Client: What is the target, and where does the binder sit?

Consultant: It is a clan AA aspartic protease from an unclassified Oscillatoria, possibly just one domain. The site comprises a helical stretch with nearby loops and a strand. All structures and binding outcomes here are computed, not measured.

Client: The target sequence is: MNIAEREVLRENSQSQAIRVPVKLTNTLDEYFVEQGQLDPSQIHIYETEAKVDRSTVYTILPREVMQTLDLMIRSQRPVIIWDDGKQQIADFSESFKIELLGRQTGMGAIVLGDEVVLGRIALELLDLVVDEENRQVITNPAHPNGPVFRI

The starting minibinder, 94 residues long, is: SPEDESLYTLNEAMIEILKGRPVKVKKELYDEERKGEVSLELIFKKKGDDKKLIFSFKTPKGSASLDLEVNNSVKNSLLGIYNRIKSIIRELFQ

The two are predicted to dock like this:
Amino acid sequence: MNIAEREVLRENSQSQAIRVPVKLTNTLDEYFVEQGQLDPSQIHIYETEAKVDRSTVYTILPREVMQTLDLMIRSQRPVIIWDDGKQQIADFSESFKIELLGRQTGMGAIVLGDEVVLGRIALELLDLVVDEENRQVITNPAHPNGPVFRI
Amino acid sequence: SPEDESLYTLNEAMIEILKGRPVKVKKELYDEERKGEVSLELIFKKKGDDKKLIFSFKTPKGSASLDLEVNNSVKNSLLGIYNRIKSIIRELFQ
């Protein structure tokens, strides 16, 4: 496969990805604001079109995005890189708030790659479904007024 | 799992400290990437108006510690101390 063919395949893969606007927020900053120690304009926030990938479990966060959010590494996790199956150790971030489609939750992420990726945990916690026909993420139609979970 | 308390406890510990709760975190682990021991200790004590924060951090790259009275100054406010703790961790770990 020559360079031109790889570029076309890469472009087609990106245009076929399901994406959703998300807002990521440093939750500790919000606590400092609540306590009057930080101005709301100083809260670390990152907004992007996140890729949705149901084949991954954890949210994936690029290191530069973790740094923009002023987050630290909290632990390390064994992961399997999907494309070759090799087990690696990856850094795992402190928790942050994620908001999309009028819903929000807290989670940490695998620190890897060059784009924000939402996996199955994020979809479950936010009670979101993938609309494959229209290539989008929507709120669960059975629960239009917010997440509903069985206990 | 909830036992993933090693380096993670910093922002959660700070939230508990901001709520005025005492905190004692002590973590030790072996870091495969840095080929050595990493240890963190964070203690917050509050007795009336007296607030004390003790922090130590050690990696193969070096060590640093703080033993401070928490007050309203820029440097010794909780925000100021937290920013110093982050700087130490970034220098010695990241």

The first variant has Tyr82→Ala and Lys86→Arg, in the binder's second helix. Tyr82 rests on target Leu28 and Phe32, while Lys86 lies against target Met72 and forms a salt bridge with Asp70. Assess whether this damages binding.

Consultant: It does; predicted binding suffers badly, and no reliable pose emerges. Arginine keeps the charge, so losing the ring's hydrophobic cover is the likelier cause, though the two replacements aren't separated.

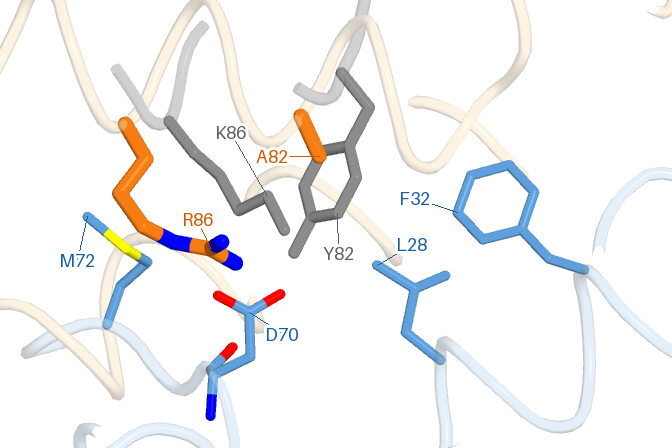
Tyr82→Ala and Lys86→Arg on the earlier pose, with old side chains gray, new ones orange, and target Leu28, Phe32, Asp70 and Met72 blue. Dashes in these pictures mark polar contacts in a single prediction; some don't hold up in repeat predictions, and the text doesn't count them.

Client: Next come Ser6→Ile, Leu7→Trp and Tyr8→Phe in the first helix, and Leu79→Trp in the second. The first three lie by target Arg74, Tyr8 making a backbone hydrogen bond. Leu79 presses on target Phe32 and Gln37 and hydrogen-bonds to the latter through backbone. Could these tighten the hold?

Consultant: No, the predicted hold is far looser, with no dependable placement. Two bulky tryptophans may crowd the interface.

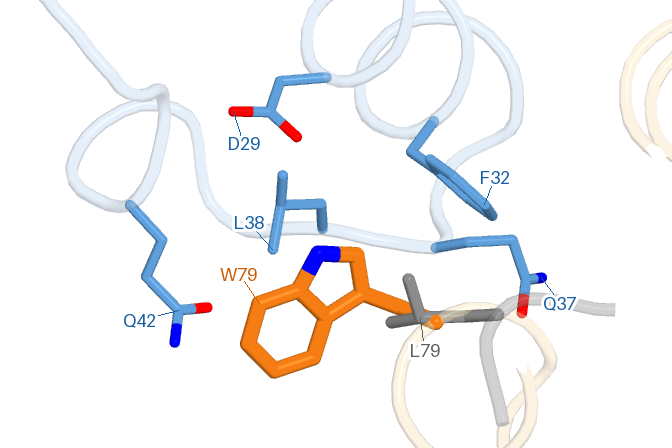
Leu79→Trp beside target Phe32, Gln37 and Leu38.

Client: Val38→Thr, Phe44→Tyr, Lys47→Asp and Leu66→Ile alter strand residues with no lasting target contact. True or false: they strengthen binding.

Consultant: True, predicted binding improves, and this becomes the current lead. The new residues also stay clear of the target, so contacts don't explain the gain.

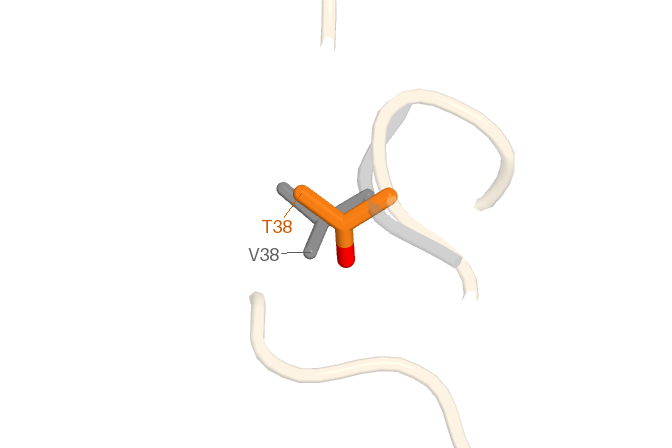
Val38→Thr, with no target residue close enough to show.

Client: Is Pro22→Glu, in a loop off the interface, bad news for binding?

Consultant: No, it's predicted to be good news, and it joins the current lead. Glu22 makes no steady contact, and binder Asn11 even loses a hydrogen bond to target Ser95's backbone. Perhaps the loop benefits from more backbone freedom.

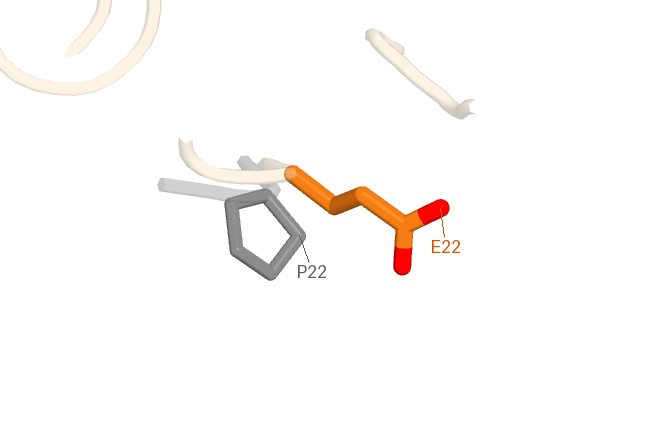
Pro22→Glu, with no target residue in range.

Client: Leu29→Gln changes a strand residue grazing target Arg74, Ser75 and Gln76, and Leu79→Phe changes the leucine on target Phe32 and Gln37. Assess whether they damage binding.

Consultant: They do; predicted binding suffers. Gln29 grazes only Gln76, Phe79 additionally reaches target Leu38, and binder Glu12 gains a salt bridge with Arg74. Extra contacts evidently don't guarantee a better design.

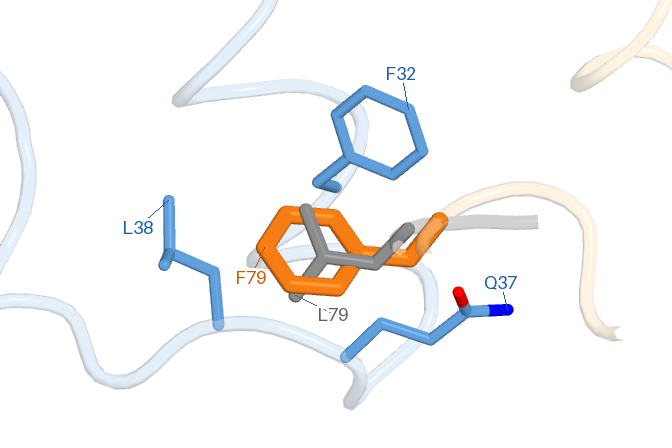
Leu79→Phe beside target Phe32, Gln37 and Leu38.

Client: Consider Leu18→Ala, Leu78→Val, Tyr82→Phe and Phe93→Asp. Leu18, in the first helix, nestles against target Tyr31, Phe32 and Gln35. Leu78 brushes target Phe32 and Gln37, Tyr82 covers Leu28 and Phe32, and Phe93 has no steady partner. Could these tighten the hold?

Consultant: No, the modelled hold is much looser, and the pose is uncertain. Alanine probably leaves a gap beside the target's aromatic rings, though any of the four may contribute.

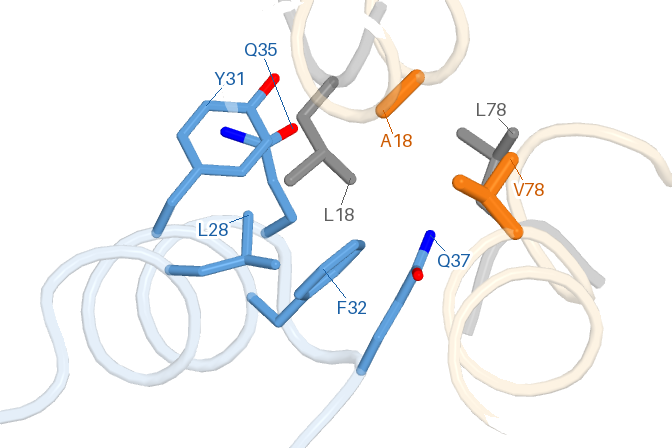
Leu18→Ala and Leu78→Val near target Leu28, Tyr31, Phe32, Gln35 and Gln37.

Client: Binder Asp31, on the first strand, just skims target Gln76. True or false: Asp31→Trp strengthens binding.

Consultant: False; predicted binding gets weaker, although the tryptophan lies against target Gln76, Arg77 and Pro78. This largely polar edge may offer a big ring little reward.

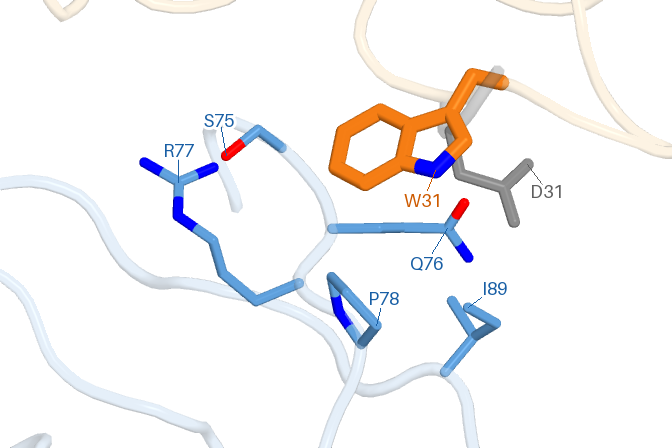
Asp31→Trp beside target Gln76, Arg77 and Pro78.

Client: Met14→Ile changes a first-helix residue resting on target Leu28. With it come Asp31→Glu, by target Gln76, and Arg21→Thr and Asn71→Asp, in loops without contacts. Is that bad news?

Consultant: Neither good nor bad, by prediction, so the current lead stays. Ile14 touches target Leu28 and Phe32, binder Ile15 also reaches Leu28, and Glu31 loses touch. Position 14 seems to tolerate another hydrophobic side chain.

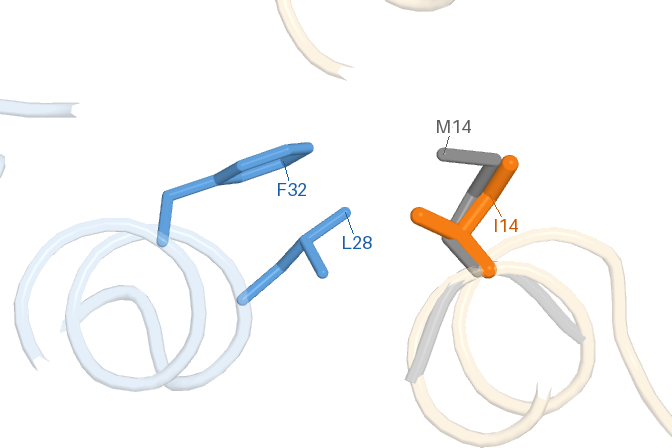
Met14→Ile beside target Leu28 and Phe32.

Client: Now take Leu79→Tyr, on target Phe32 and Gln37, with Arg90→Phe. Arg90, in the second helix, forms a salt bridge with target Asp70 and leans on Met72. Assess whether this damages binding.

Consultant: It doesn't; predicted binding is stable, and the current lead is unchanged. Tyr79 lies on target Phe32 and Leu38 and keeps the backbone bond to Gln37, while Phe90 has no steady contact. A gain and a loss might be cancelling.

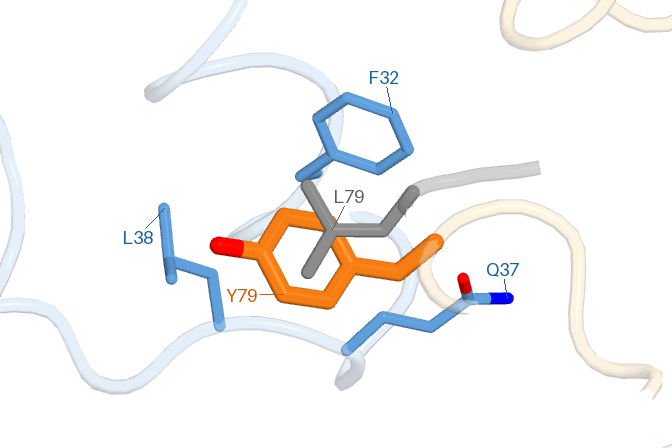
Leu79→Tyr beside target Phe32, Gln37 and Leu38.

Client: Could Arg90→Gln alone, at that same contact with target Asp70 and Met72, tighten the hold?

Consultant: No, the predicted hold is looser. The shorter, neutral glutamine loses both contacts. A positive charge probably helps near Asp70, although the previous variant suggests it isn't indispensable.

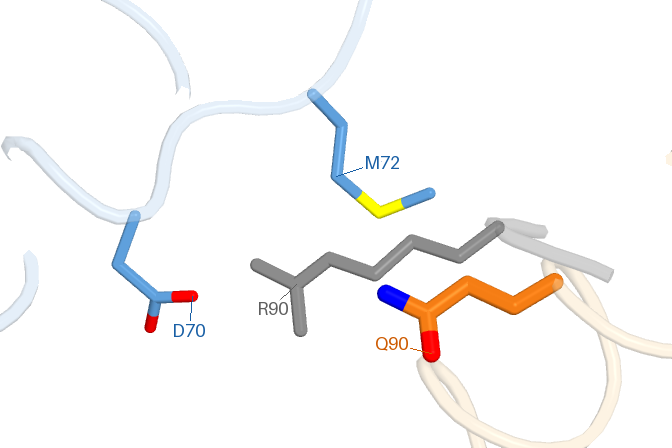
Arg90→Gln near target Asp70 and Met72.

Client: Asn11, in the first helix, touches target Leu28 and Glu94, with a backbone hydrogen bond to the latter. Leu79 sits on target Phe32 and Gln37. True or false: Asn11→Tyr with Leu79→Trp strengthens binding.

Consultant: False; predicted binding gets much weaker. Tyr11 still meets both partners and hydrogen-bonds to Glu94, while Trp79 lies on target Phe32 and Leu38 and keeps its backbone bond. Binder Asp4 comes near target Asp91, so like-charge repulsion may add to any strain from the larger rings.

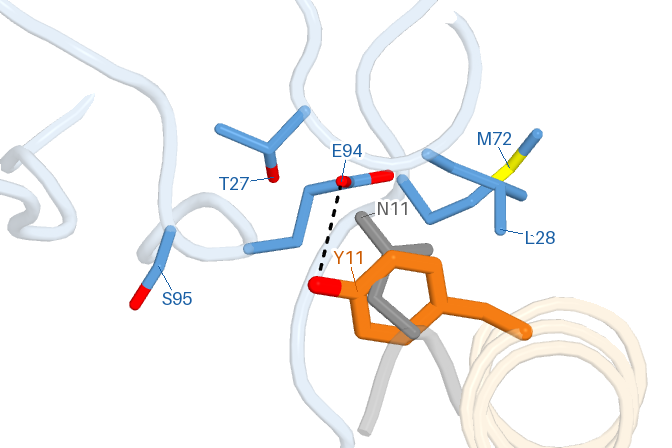
Asn11→Tyr near target Leu28, Met72, Glu94 and Ser95.

Client: Tyr30, on the binder's first strand, only grazes target Gln76. Is Tyr30→Asn bad news?

Consultant: Yes, it's predicted to be bad news. Asn30 has no steady contact and the binder shifts, with Asn11 bonding to target Ser95's backbone and Ile15 reaching target Leu28. The tyrosine may help support the binder's own shape.

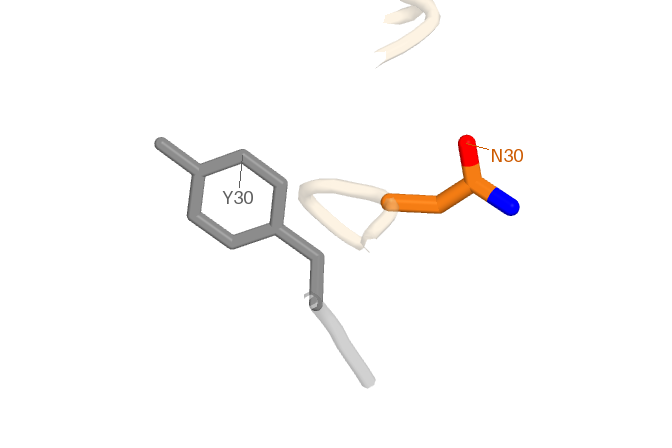
Tyr30→Asn, with the old binder laid onto the new pose and no target residue in range.

Client: Tyr30→Gln and Asp31→Phe alter the pair skimming target Gln76. They come with Leu79→Met, on target Phe32 and Gln37, and Phe93→Met, off the interface. Assess whether these damage binding.

Consultant: They do; predicted binding suffers greatly. Positions 30 and 31 lose touch and the pose moves, although Met79 adds target Leu38 and binder Lys75 gains a backbone bond to Gln37. The shift echoes the earlier loss of Tyr30, without proving it responsible.

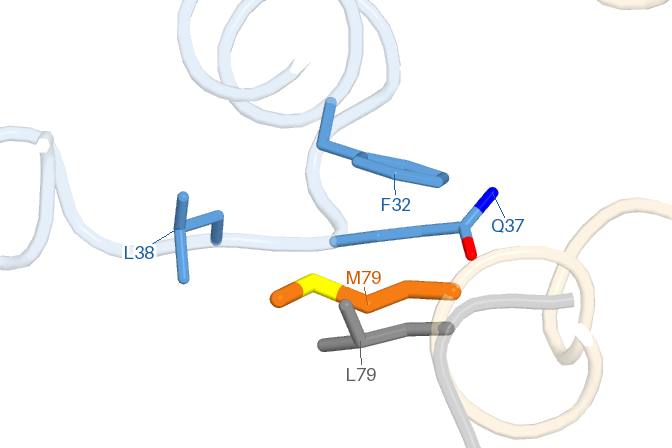
Leu79→Met beside target Phe32, Gln37 and Leu38.

Client: Could Ile15→Leu, Tyr30→Glu, Lys35→Asn and Glu41→Arg tighten the hold? Ile15 rests on target Tyr31, Tyr30 brushes target Gln76, and the other two are strand residues without contacts.

Consultant: No, the computed hold is far looser, with no trustworthy pose. Losing Tyr30 is again a suspect, but leucine's different branching might also fit the target's ring poorly.

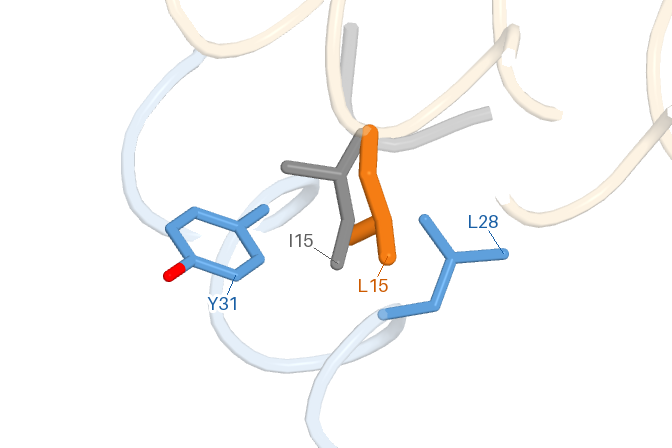
Ile15→Leu beside target Leu28 and Tyr31.

Client: Take Ile15→Ala, Ser77→Ala, Leu79→Lys and Arg90→Leu. On the target, Ile15 meets Tyr31, the loop residue Ser77 grazes Gln37, Leu79 meets Phe32 and Gln37, and Arg90 meets Asp70 and Met72. True or false: they strengthen binding.

Consultant: False; predicted binding is much weaker, and the binder can't be placed reliably. Shrinking one hydrophobic contact, charging another and removing a salt bridge could all contribute.

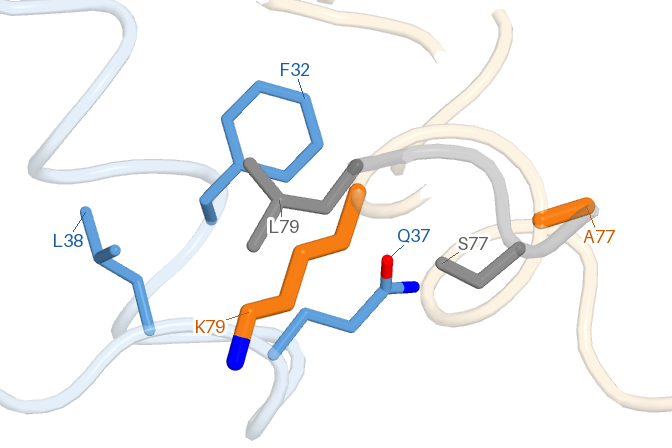
Leu79→Lys and Ser77→Ala on the earlier pose, near target Phe32, Gln37 and Leu38.

Client: Is Leu18→Tyr with Gln94→Met bad news? Leu18 sits against target Tyr31, Phe32 and Gln35, while the binder's terminal Gln94 has no steady partner.

Consultant: Yes, it's predicted to be very bad news, with no convincing pose. Since variants with alanine and tyrosine at 18 both fare poorly, this spot may need leucine's size and shape.

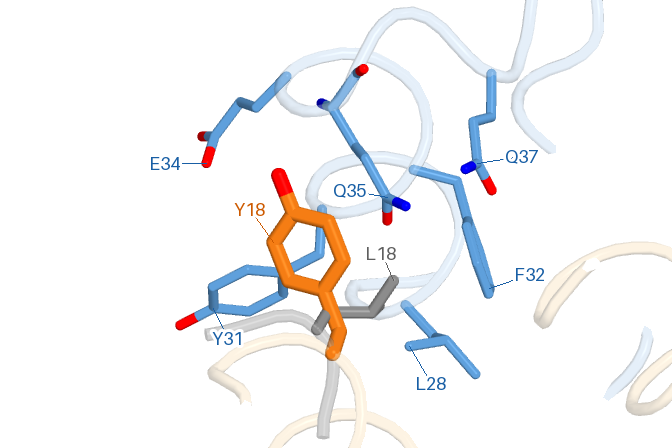
Leu18→Tyr near target Tyr31, Phe32 and Gln35.

Client: Arg34→Asn and Lys35→Gly sit where a binder loop enters the second strand, and neither original residue has lasting target contact. Assess whether they damage binding.

Consultant: They don't; predicted binding improves, making this the current lead. Neither new residue engages the target, but binder Tyr8 gains a hydrogen bond to target Arg74, while Asn11 stops nestling against target Glu94. Asparagine and glycine suit tight turns, so the benefit may be structural.

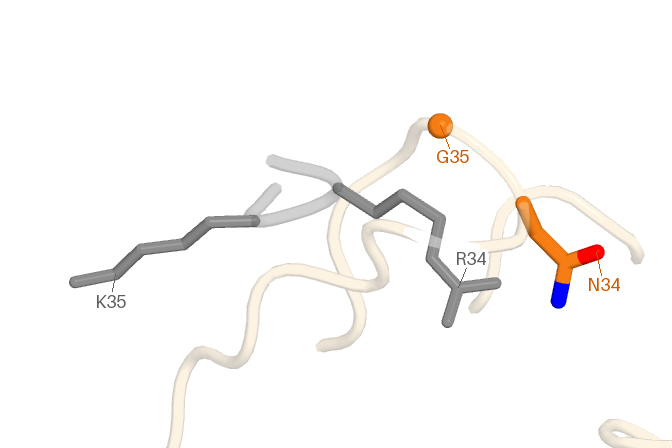
Arg34→Asn and Lys35→Gly, with the old binder laid onto the new pose and no target residue in range.

Client: Could Leu7→Met, Tyr8→Ser, Leu18→Tyr and Leu79→Lys tighten the hold? On the target, Leu7 now touches Met72, Tyr8 meets Arg74 and Glu94, Leu18 meets Tyr31, Phe32 and Gln35, and Leu79 meets Phe32, Gln37 and Leu38.

Consultant: No, the predicted hold is far looser, and no clear pose remains. Serine probably can't match Tyr8's reach, and the replacements at 18 and 79 have both appeared in other poor variants.

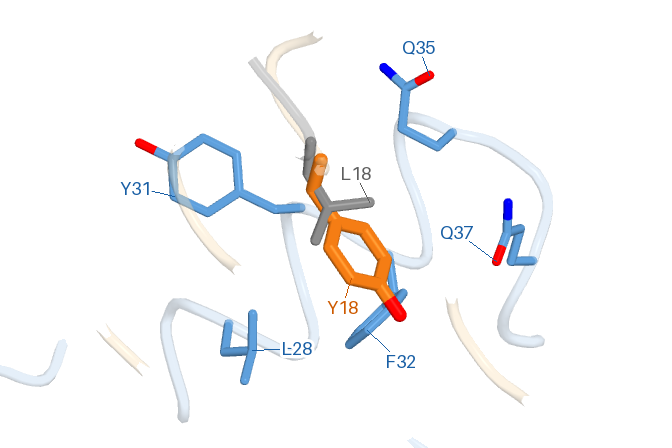
Leu18→Tyr on the earlier pose, near target Leu28, Tyr31, Phe32, Gln35 and Gln37.

Client: Which design is best overall?

Consultant: The one combining Pro22→Glu, Arg34→Asn, Lys35→Gly, Val38→Thr, Phe44→Tyr, Lys47→Asp and Leu66→Ile. It is predicted to bind far better than the start, with a confidently modelled interface.

Its sequence is: SPEDESLYTLNEAMIEILKGREVKVKKELYDEENGGETSLELIYKKDGDDKKLIFSFKTPKGSASIDLEVNNSVKNSLLGIYNRIKSIIRELFQ

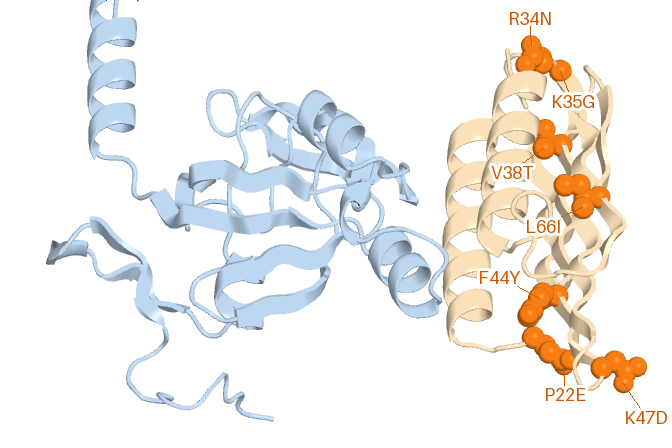
The final complex, with the target pale blue, the binder pale orange and changed side chains as orange spheres.

Client: What does this target want from a binder?

Consultant: The predictions favor hydrophobic cover for target Leu28, Tyr31, Phe32 and Leu38, supplied by binder Met14, Ile15, Leu18, Leu79 and Tyr82, with Leu7 on target Met72. Backbone hydrogen bonds link binder Leu18 to target Gln35, and Leu78 and Leu79 to Gln37.

Around that patch they favor polar partners: binder Tyr8 for target Arg74, Asn11 for Glu94, and positive Lys86 for Asp70. Tyr30 and Arg90 look worth keeping, although neither holds a firm contact in the final model.

They disfavor tryptophan at binder position 31 and, judging from combined replacements, resizing Leu18, shrinking Ile15 or Tyr82, and putting tryptophan or lysine at 79. Every predicted gain comes from keeping the contact residues and changing positions away from the interface.